# Mutating an antibody Fv against a bacterial Rieske domain-containing protein

Target, a bacterial Rieske domain-containing protein: MKTLIRENTNVAGHLLKGKWESPLKTVDDLQTDEGSVIRVNGKRAGAYKDKNQNVYMVDTTCRHMGCEVEWNSGDRTWDCPCHGSRYSVTGEVLEGPAKQPLNKVEE

Starting Fv, with each chain numbered sequentially: VH: EVQLQQSGAELVRPGASVKLSCTASGFSLTFFWIHWVKQRPEQGLEWIGRIFAYKGKSEYDPSFQGKATITADTSSNTAYLELSSLTSEDTAVYYCTRLDLTLPGEKYYWGQGTSVTVSS VL: DIQMTQSPASLSASVGETVTITCRASGNIDDDLAWYQQKQGKSPQLLVYNTNNLADGVPSRFSGSGSGTQYSLKINSLQPEDFGSYYCQHIDYGLRLTFGGGTKLEVK

Predicted starting complex, target first:
């Protein structure tokens, strides 16, 4: 009983500490040729700023199993870490197992 | 299908103002720069300016400062070009455009143009 | 600011001829140059981007070349539909569009 309670306290401490990390970038924080998960209208979105200064927005939820995709700066892709789906800057499928593009970001 | 649809032709008197519209369909213009371009009869293309609708940030060629005002309304997905204190030099076709020529599979879009004629 | 000087301003040619239009930039533009065709009463239509890439649906008789400050559009074996105006265009990253003065290609 005492050991279980002590271990759960340590886990809770780690979770709380993680929430204190730096906030997400905003649209204005993006540099040219930079992709990042950003905060826009209080929500998370994947964003890429091209050399023409246009910003491409995608929903970061992978269409295979719902993992969050991450930006790959080397390839300019959104990569799902769970099963290896890869998406273009604009969210089109480049490599499965996902079969549908990333959703568009609402407004 | 992605399009930029522009408002209809305008016949206006010198000294008046006119507001032209450019409505996007098939994409949200919020995070794209929309450019405005002027073409006088039998003349080349002149860049007027651009807008990034997310925060209404507009930028102008110095020769159009005070002449042109570029705005956007994200709820109607429309960019606007207002021209003030019209003269015969403002008689032209005005285009809006979005250019995405830097990424694989990216596309460009030009509106069909709006003719403005300034006559007394 | 980059200025684009396009030549010739006008050009007469016959169907079947090969023509070349040139564009000179006032500074290095790193191949960020496009070519447009404009028919009378129509909006510009993209032919070439990034110096030598053909836009979708553009016939292979069009080709672009160049580097640094000097660029060319070549039209092999002109067809009747190729007559009209041509413009080069540079986009200065995050600033402005810059156009050449245009070339009017007319049937001889």

All structures and outcomes here are computed predictions, and none has been checked by experiment.

Step 1. We begin with heavy-chain Asp100→Leu in CDR-H3. The aspartate hydrogen-bonds to target Asn54 and Tyr56 but lies near the like charge of target Asp50. Computed against the parent (the best design so far, here the starting one), the mutation is negative for binding. Leucine rests against Tyr56 and makes neither hydrogen bond. Those bonds probably outweigh the cost of the nearby charge.

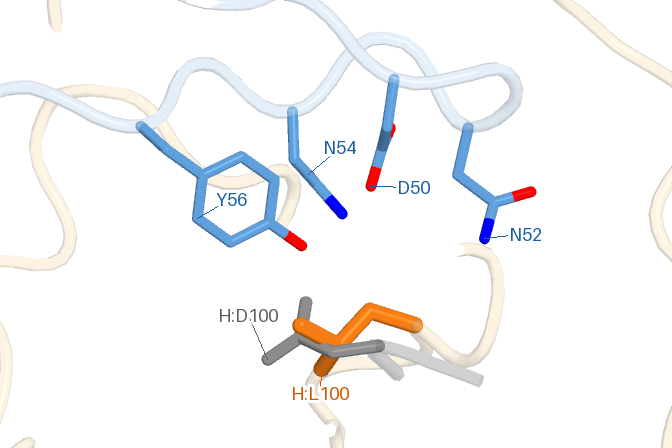
Heavy-chain Asp100→Leu, with the old side chain gray, the new one orange, and target Asp50, Asn52, Asn54 and Tyr56 blue. Throughout, dashed lines are the polar contacts of just the one model drawn; the description keeps to bonds found in a majority of the models.

Step 2. Heavy-chain Tyr54→Phe alters a CDR-H2 ring that lies against target Val27 and Val40. The binder ends up binding much worse in the prediction, with no reliable placement on the target. Only a hydroxyl has been removed, which suggests that it matters, although the parent's nonpolar contacts do not explain why.

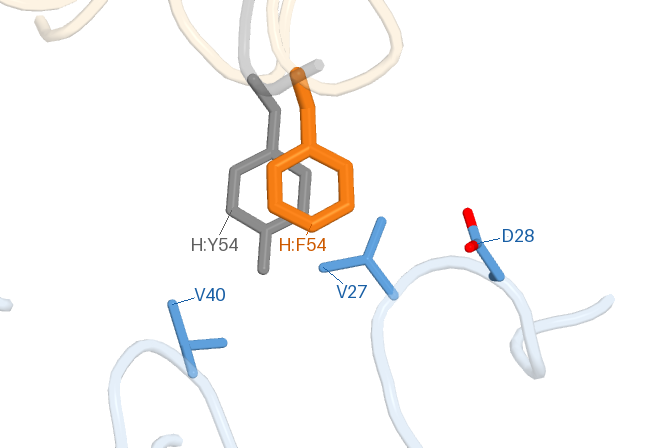
Heavy-chain Tyr54→Phe with target Val27, Asp28 and Val40.

Step 3. Heavy-chain Tyr54→Met puts a flexible side chain in place of the ring touching those same valines. Relative to the parent, it makes the modelled interaction far weaker, and the docking is uncertain. Taken with step 2, this suggests that hydrophobic character alone is not enough here.

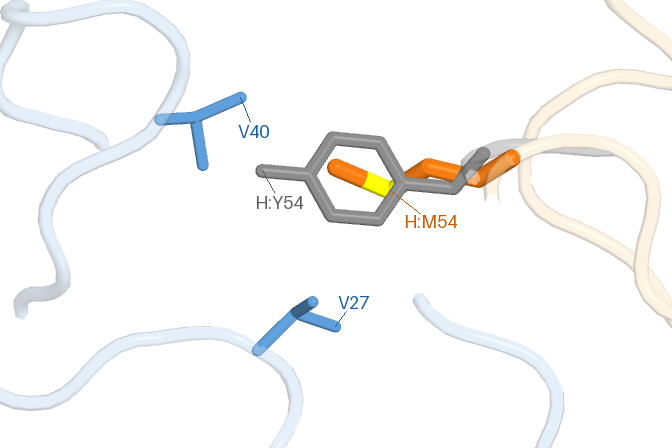
Heavy-chain Tyr54→Met beside target Val27 and Val40.

Step 4. Next, heavy-chain Phe31→Val/Phe32→Leu joins light-chain Ile91→Leu/Gly94→Asp. In CDR-H1, Phe31 covers target Val27, Val40, Val55 and Met57, while Phe32 meets target Asn54 and Tyr56. In CDR-L3, Ile91 grazes target Asn52 and Gly94 has no lasting contact. The set is expected to lower affinity sharply, and no dependable complex emerges. Losing the rings is a plausible cause, but the four mutations cannot be separated here.

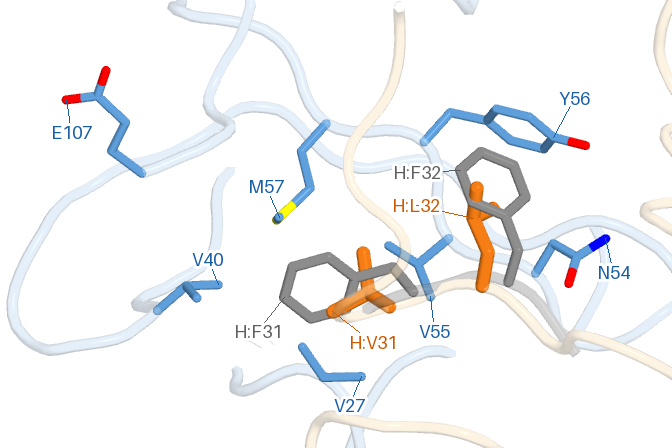
Heavy-chain Phe31→Val/Phe32→Leu among target Val27, Val40, Asn54, Val55, Tyr56 and Met57.

Step 5. Consider heavy-chain Phe32→His/Lys55→Asn/Leu103→Val/Glu106→Leu. Phe32 touches target Asn54 and Tyr56, and Lys55 forms a salt bridge with target Asp28. Leu103 sits against target Tyr48, Tyr56 and Val89, while Glu106 brushes target Tyr56 and Thr90. For this variant, predicted affinity declines steeply. The binder has no clear position, and with all three heavy-chain loops altered, no single mutation can be blamed.

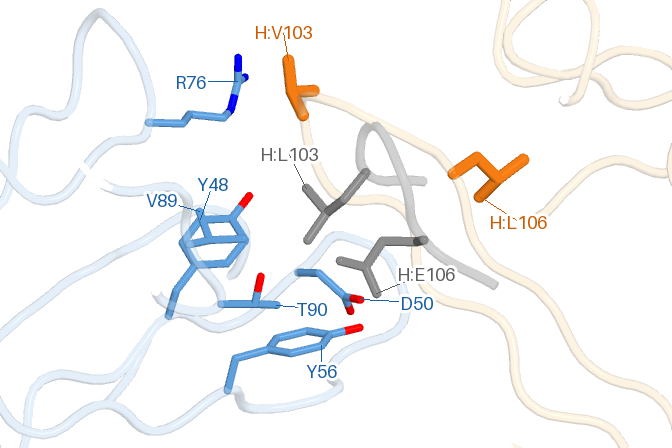
Heavy-chain Leu103→Val/Glu106→Leu near target Tyr48, Tyr56, Val89 and Thr90.

Step 6. Heavy-chain Phe31→Val now appears alone. The phenylalanine spans the target's patch of Val27, Val40, Val55 and Met57, and its backbone hydrogen-bonds to that of Val55. Phe31→Val versus the parent: much weaker in the prediction. No trustworthy arrangement is found, probably because valine is too short to cover the patch. This mutation could by itself account for step 4.

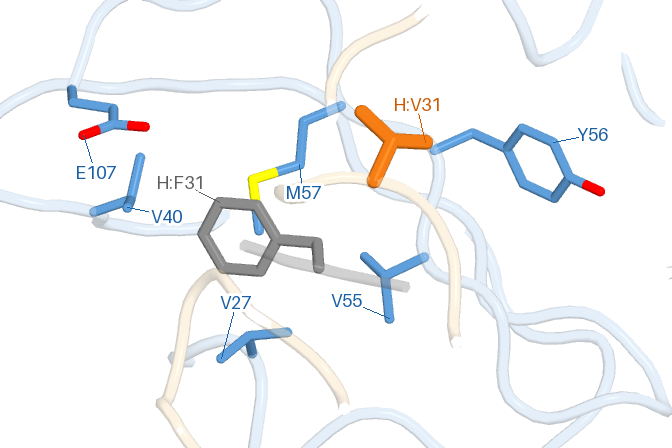
Heavy-chain Phe31→Val facing target Val27, Val40, Val55 and Met57.

Step 7. Heavy-chain Lys55→Asn/Glu106→Leu is paired with light-chain Gly94→Tyr/Arg96→Pro. Lys55 bridges to target Asp28, Glu106 skims target Tyr56 and Thr90, and neither light-chain residue keeps contact with the target. Computed against the parent, the set is strongly negative for binding, and the binding mode is unresolved. Replacing a glycine and adding a proline could distort CDR-L3, but the cause is not isolated.

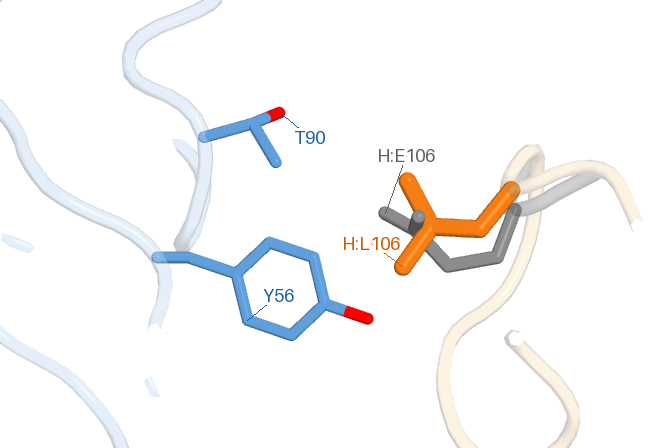
Heavy-chain Glu106→Leu next to target Tyr56 and Thr90.

Step 8. Heavy-chain Arg50→His/Asp100→Thr/Leu103→Ile comes with light-chain Ile91→Leu. Arg50 has no steady partner on the target, whereas Asp100 hydrogen-bonds to its Asn54 and Tyr56, Leu103 meets its Tyr48, Tyr56 and Val89, and Ile91 grazes its Asn52. The binder ends up with worse predicted binding. His50 makes no lasting contact, Ile103 keeps leucine's partners, and Leu91 settles against Asn52. Thr100 touches Asn54 but loses both hydrogen bonds, a likely contributor given step 1.

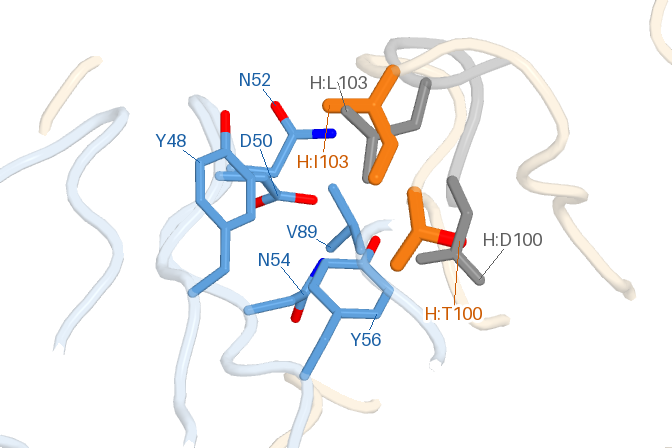
Heavy-chain Asp100→Thr/Leu103→Ile with target Tyr48, Asn54, Tyr56 and Val89.

Step 9. Take heavy-chain Phe31→Lys/Lys55→Tyr/Leu103→Ala/Glu106→Trp. On the target, Phe31 covers the patch around Val55, Lys55 pairs with Asp28, Leu103 contacts Tyr48, Tyr56 and Val89, and Glu106 brushes Tyr56 and Thr90. Relative to the parent, these mutations make the computed interaction far weaker, leaving its geometry in doubt. A charged lysine should suit the nonpolar patch poorly, though the other mutations may contribute.

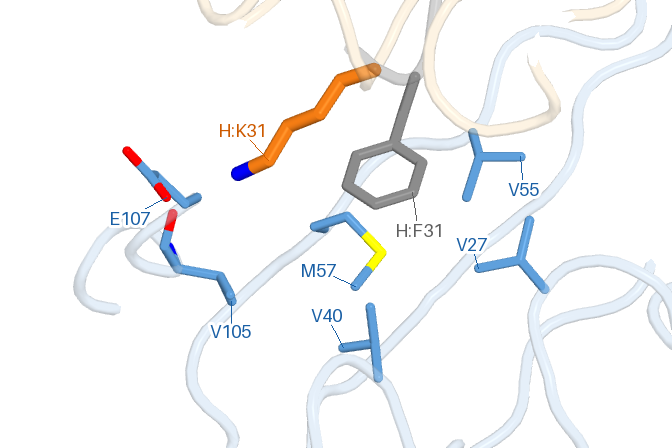
Heavy-chain Phe31→Lys, laid onto the parent's pose, with target Val27, Val40, Val55 and Met57.

Step 10. In heavy-chain Arg50→Asp/Phe52→Val/Arg98→Thr/Leu103→Met, Arg50 starts without a steady contact and Arg98 only skims target Tyr56. Phe52 lies on target Val27 and Val55, and Leu103 on target Tyr48, Tyr56 and Val89. The set is expected to lower affinity greatly, and the binder cannot be placed with confidence. Losing the ring may matter, as may losing arginines that could support the loops.

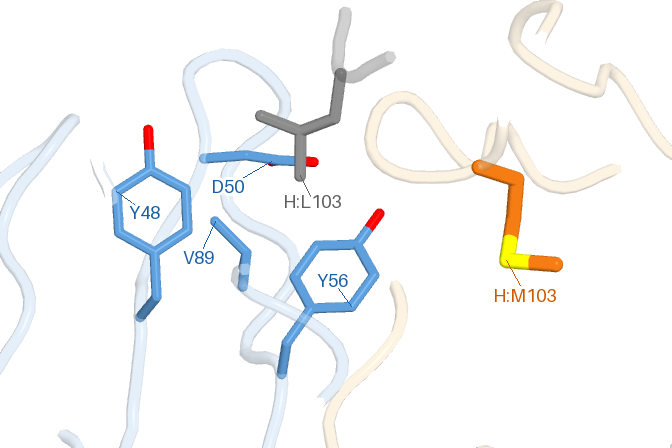
Heavy-chain Leu103→Met, laid onto the parent's pose, with target Tyr48, Asp50, Tyr56 and Val89.

Step 11. Heavy-chain Leu101→His changes a CDR-H3 residue that only grazes target Asn52. For this variant, predicted affinity improves. His101 lies against target Lys51 and Asn52 and makes a backbone hydrogen bond with target Asp50. Its neighbors adjust: heavy-chain Thr102 moves from target Lys51 to Tyr56, and heavy-chain Leu103 leaves target Tyr48 and Tyr56. A polar ring probably suits this charged, polar turn better than leucine does. This variant becomes the parent.

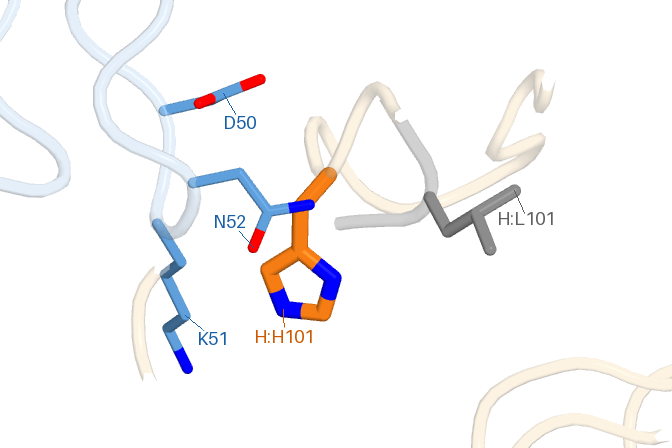
Heavy-chain Leu101→His, with the old binder laid onto the new pose, beside target Asp50, Lys51 and Asn52.

Step 12. Heavy-chain Phe52→Tyr adds a hydroxyl to a ring that now only brushes target Gln53 and Val55. Phe52→Tyr versus the parent: about equivalent in predicted binding. Tyrosine lightly touches those residues and target Val27, while heavy-chain Trp33 loses its hydrogen bond to the Gln53 backbone. This peripheral site seems to accept either ring, and the parent stays.

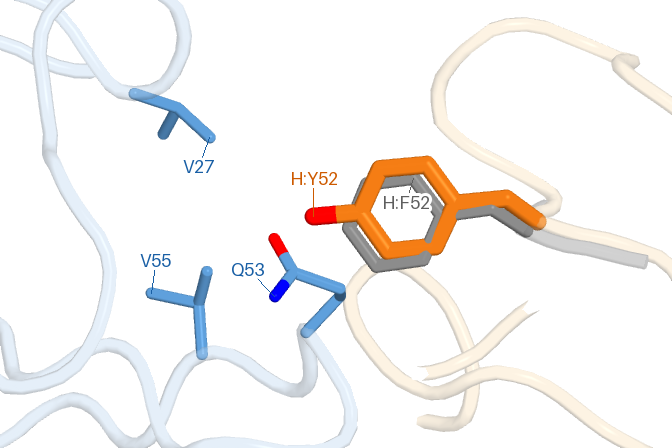
Heavy-chain Phe52→Tyr near target Val27, Gln53 and Val55.

Step 13. Now take heavy-chain Phe31→Tyr/Phe52→Tyr/Gly56→Asp/Leu103→Gly. Phe31 covers the target's nonpolar patch, Phe52 brushes its Gln53 and Val55, Gly56 has no steady contact, and Leu103 now just grazes target Arg76. Computed against the parent, the set is positive for binding. Tyr31 gives up Val40 but keeps Val27, Val55, Met57 and the backbone bond. Tyr52 remains peripheral, and Asp56 and Gly103 make no lasting contact. Elsewhere in the heavy chain, Tyr54 now touches and hydrogen-bonds to target Asp28, Gly26 gains a backbone hydrogen bond with target Lys104, and Trp33 loses its bond to Gln53. The new bonds may explain the gain, but no single mutation can be credited. All four are carried forward in the new parent.

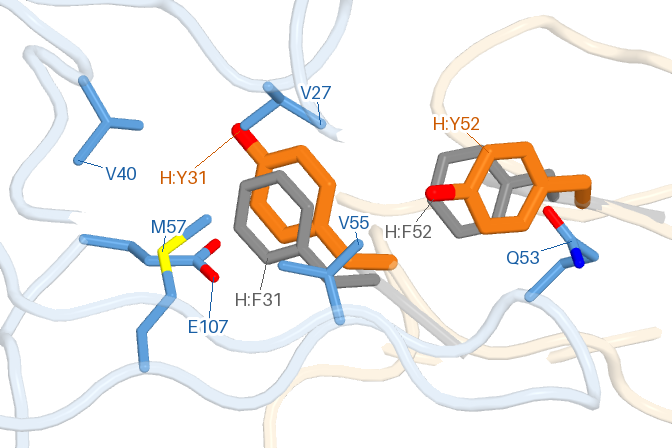
Heavy-chain Phe31→Tyr/Phe52→Tyr with target Val27, Val40, Gln53, Val55 and Met57.

Step 14. Heavy-chain Lys55→Asn replaces the residue that forms a salt bridge with target Asp28. The binder ends up binding about as well as before in the prediction. Asparagine finds no steady partner, so the bridge appears to add little in this design, perhaps because heavy-chain Tyr54 also engages Asp28. The parent keeps its lysine.

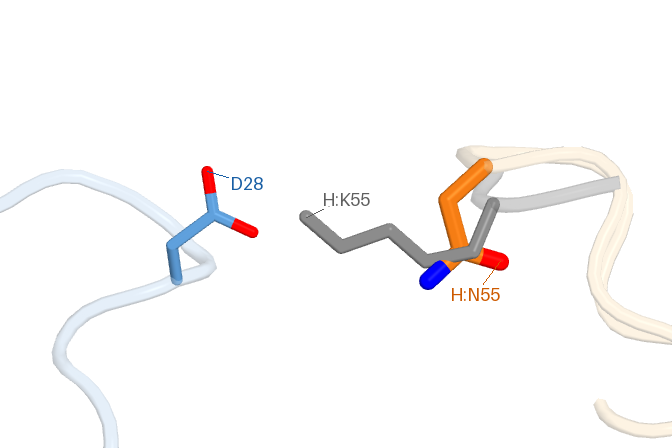
Heavy-chain Lys55→Asn opposite target Asp28.

Step 15. Heavy-chain Tyr31→Ile exchanges the ring on target Val27, Val55 and Met57 for a branched side chain. Relative to the parent, it makes the predicted interaction far weaker. Isoleucine keeps Val55, Met57 and the backbone bond and touches target Glu107, but it loses Val27. Heavy-chain Tyr54 also lets go of target Asp28. Together with step 6, this suggests that an aromatic ring is needed to span the patch and perhaps to position Tyr54.

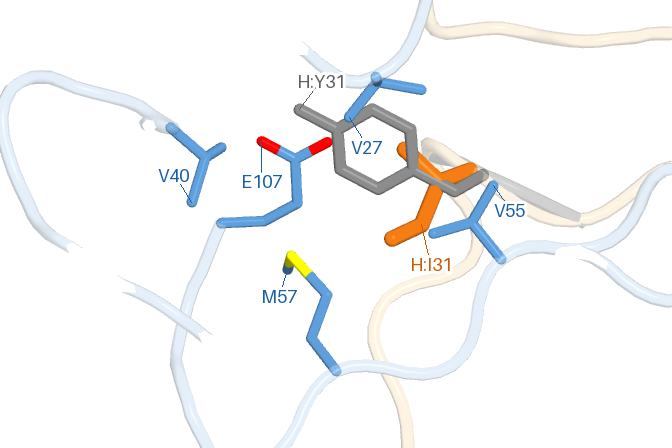
Heavy-chain Tyr31→Ile among target Val27, Val55, Met57 and Glu107.

Step 16. Consider heavy-chain Phe32→Met/Trp33→Phe/Tyr52→Thr/Lys55→Arg. On the target, Phe32 meets Asn54 and Tyr56, Trp33 lies on Gln53 and makes a backbone hydrogen bond with Asn54, Tyr52 skims Val27, Gln53 and Val55, and Lys55 pairs with Asp28. The set is expected to lower affinity sharply. Met32, Phe33 and Arg55 retain those partners, and Met32 adds Val55. Thr52 loses contact, and heavy-chain Tyr54 fits less closely against Asp28. These modest shifts do not explain so large a drop, though less aromatic bulk may loosen the loops.

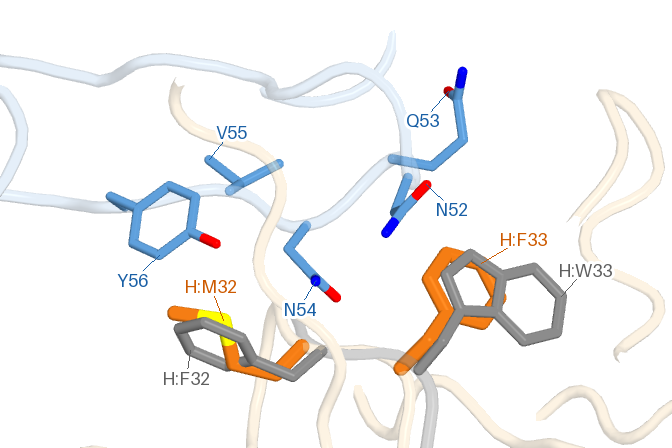
Heavy-chain Phe32→Met/Trp33→Phe with target Gln53, Asn54, Val55 and Tyr56.

The best design is the one from step 13, carrying heavy-chain Phe31→Tyr/Phe52→Tyr/Gly56→Asp/Leu101→His/Leu103→Gly. It is predicted to bind far better than the starting Fv, and its interface is modelled with confidence.

Final sequence: VH: EVQLQQSGAELVRPGASVKLSCTASGFSLTYFWIHWVKQRPEQGLEWIGRIYAYKDKSEYDPSFQGKATITADTSSNTAYLELSSLTSEDTAVYYCTRLDHTGPGEKYYWGQGTSVTVSS VL: DIQMTQSPASLSASVGETVTITCRASGNIDDDLAWYQQKQGKSPQLLVYNTNNLADGVPSRFSGSGSGTQYSLKINSLQPEDFGSYYCQHIDYGLRLTFGGGTKLEVK

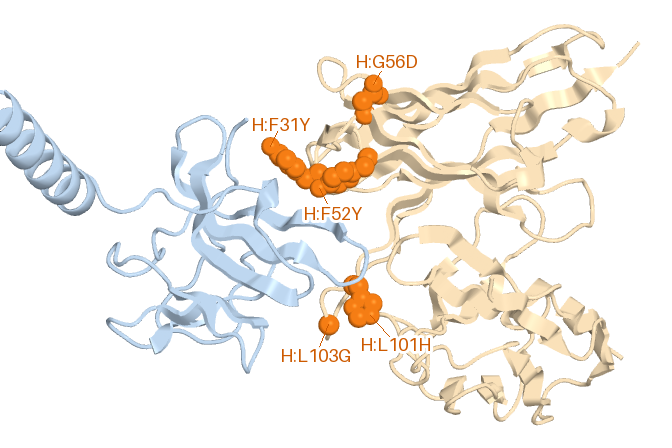
The final complex, with the target pale blue, the binder pale orange, and side chains that differ from the start as orange spheres.

On this target, the predictions favor an aromatic ring at heavy-chain 31, covering target Val27, Val55 and Met57 while the backbone pairs with Val55. They favor tyrosine at heavy-chain 54, which can both touch Val27 and hydrogen-bond to Asp28. Heavy-chain Phe32 and Trp33 line the target strand from Gln53 to Tyr56 and seem worth keeping, although neither is mutated alone.

Around the target's Asp50 to Asn52 turn and nearby Tyr56, the predictions favor polar side chains: aspartate at heavy-chain 100, despite the neighboring like charge, and histidine at 101. Backbone hydrogen bonds from heavy-chain Gly26 and Leu99 add support, as do light-chain Asp32 and Tyr93 at target Lys51 and light-chain Ile91 at target Asn52.

There appears to be more freedom at heavy-chain 52 (phenylalanine or tyrosine), at 55 (lysine or asparagine in the final design), and at 103 once His101 is present. The heavy-chain changes the predictions argue against are valine or isoleucine at 31, phenylalanine or methionine at 54, and giving up the hydrogen bonding of Asp100 for nonpolar contact.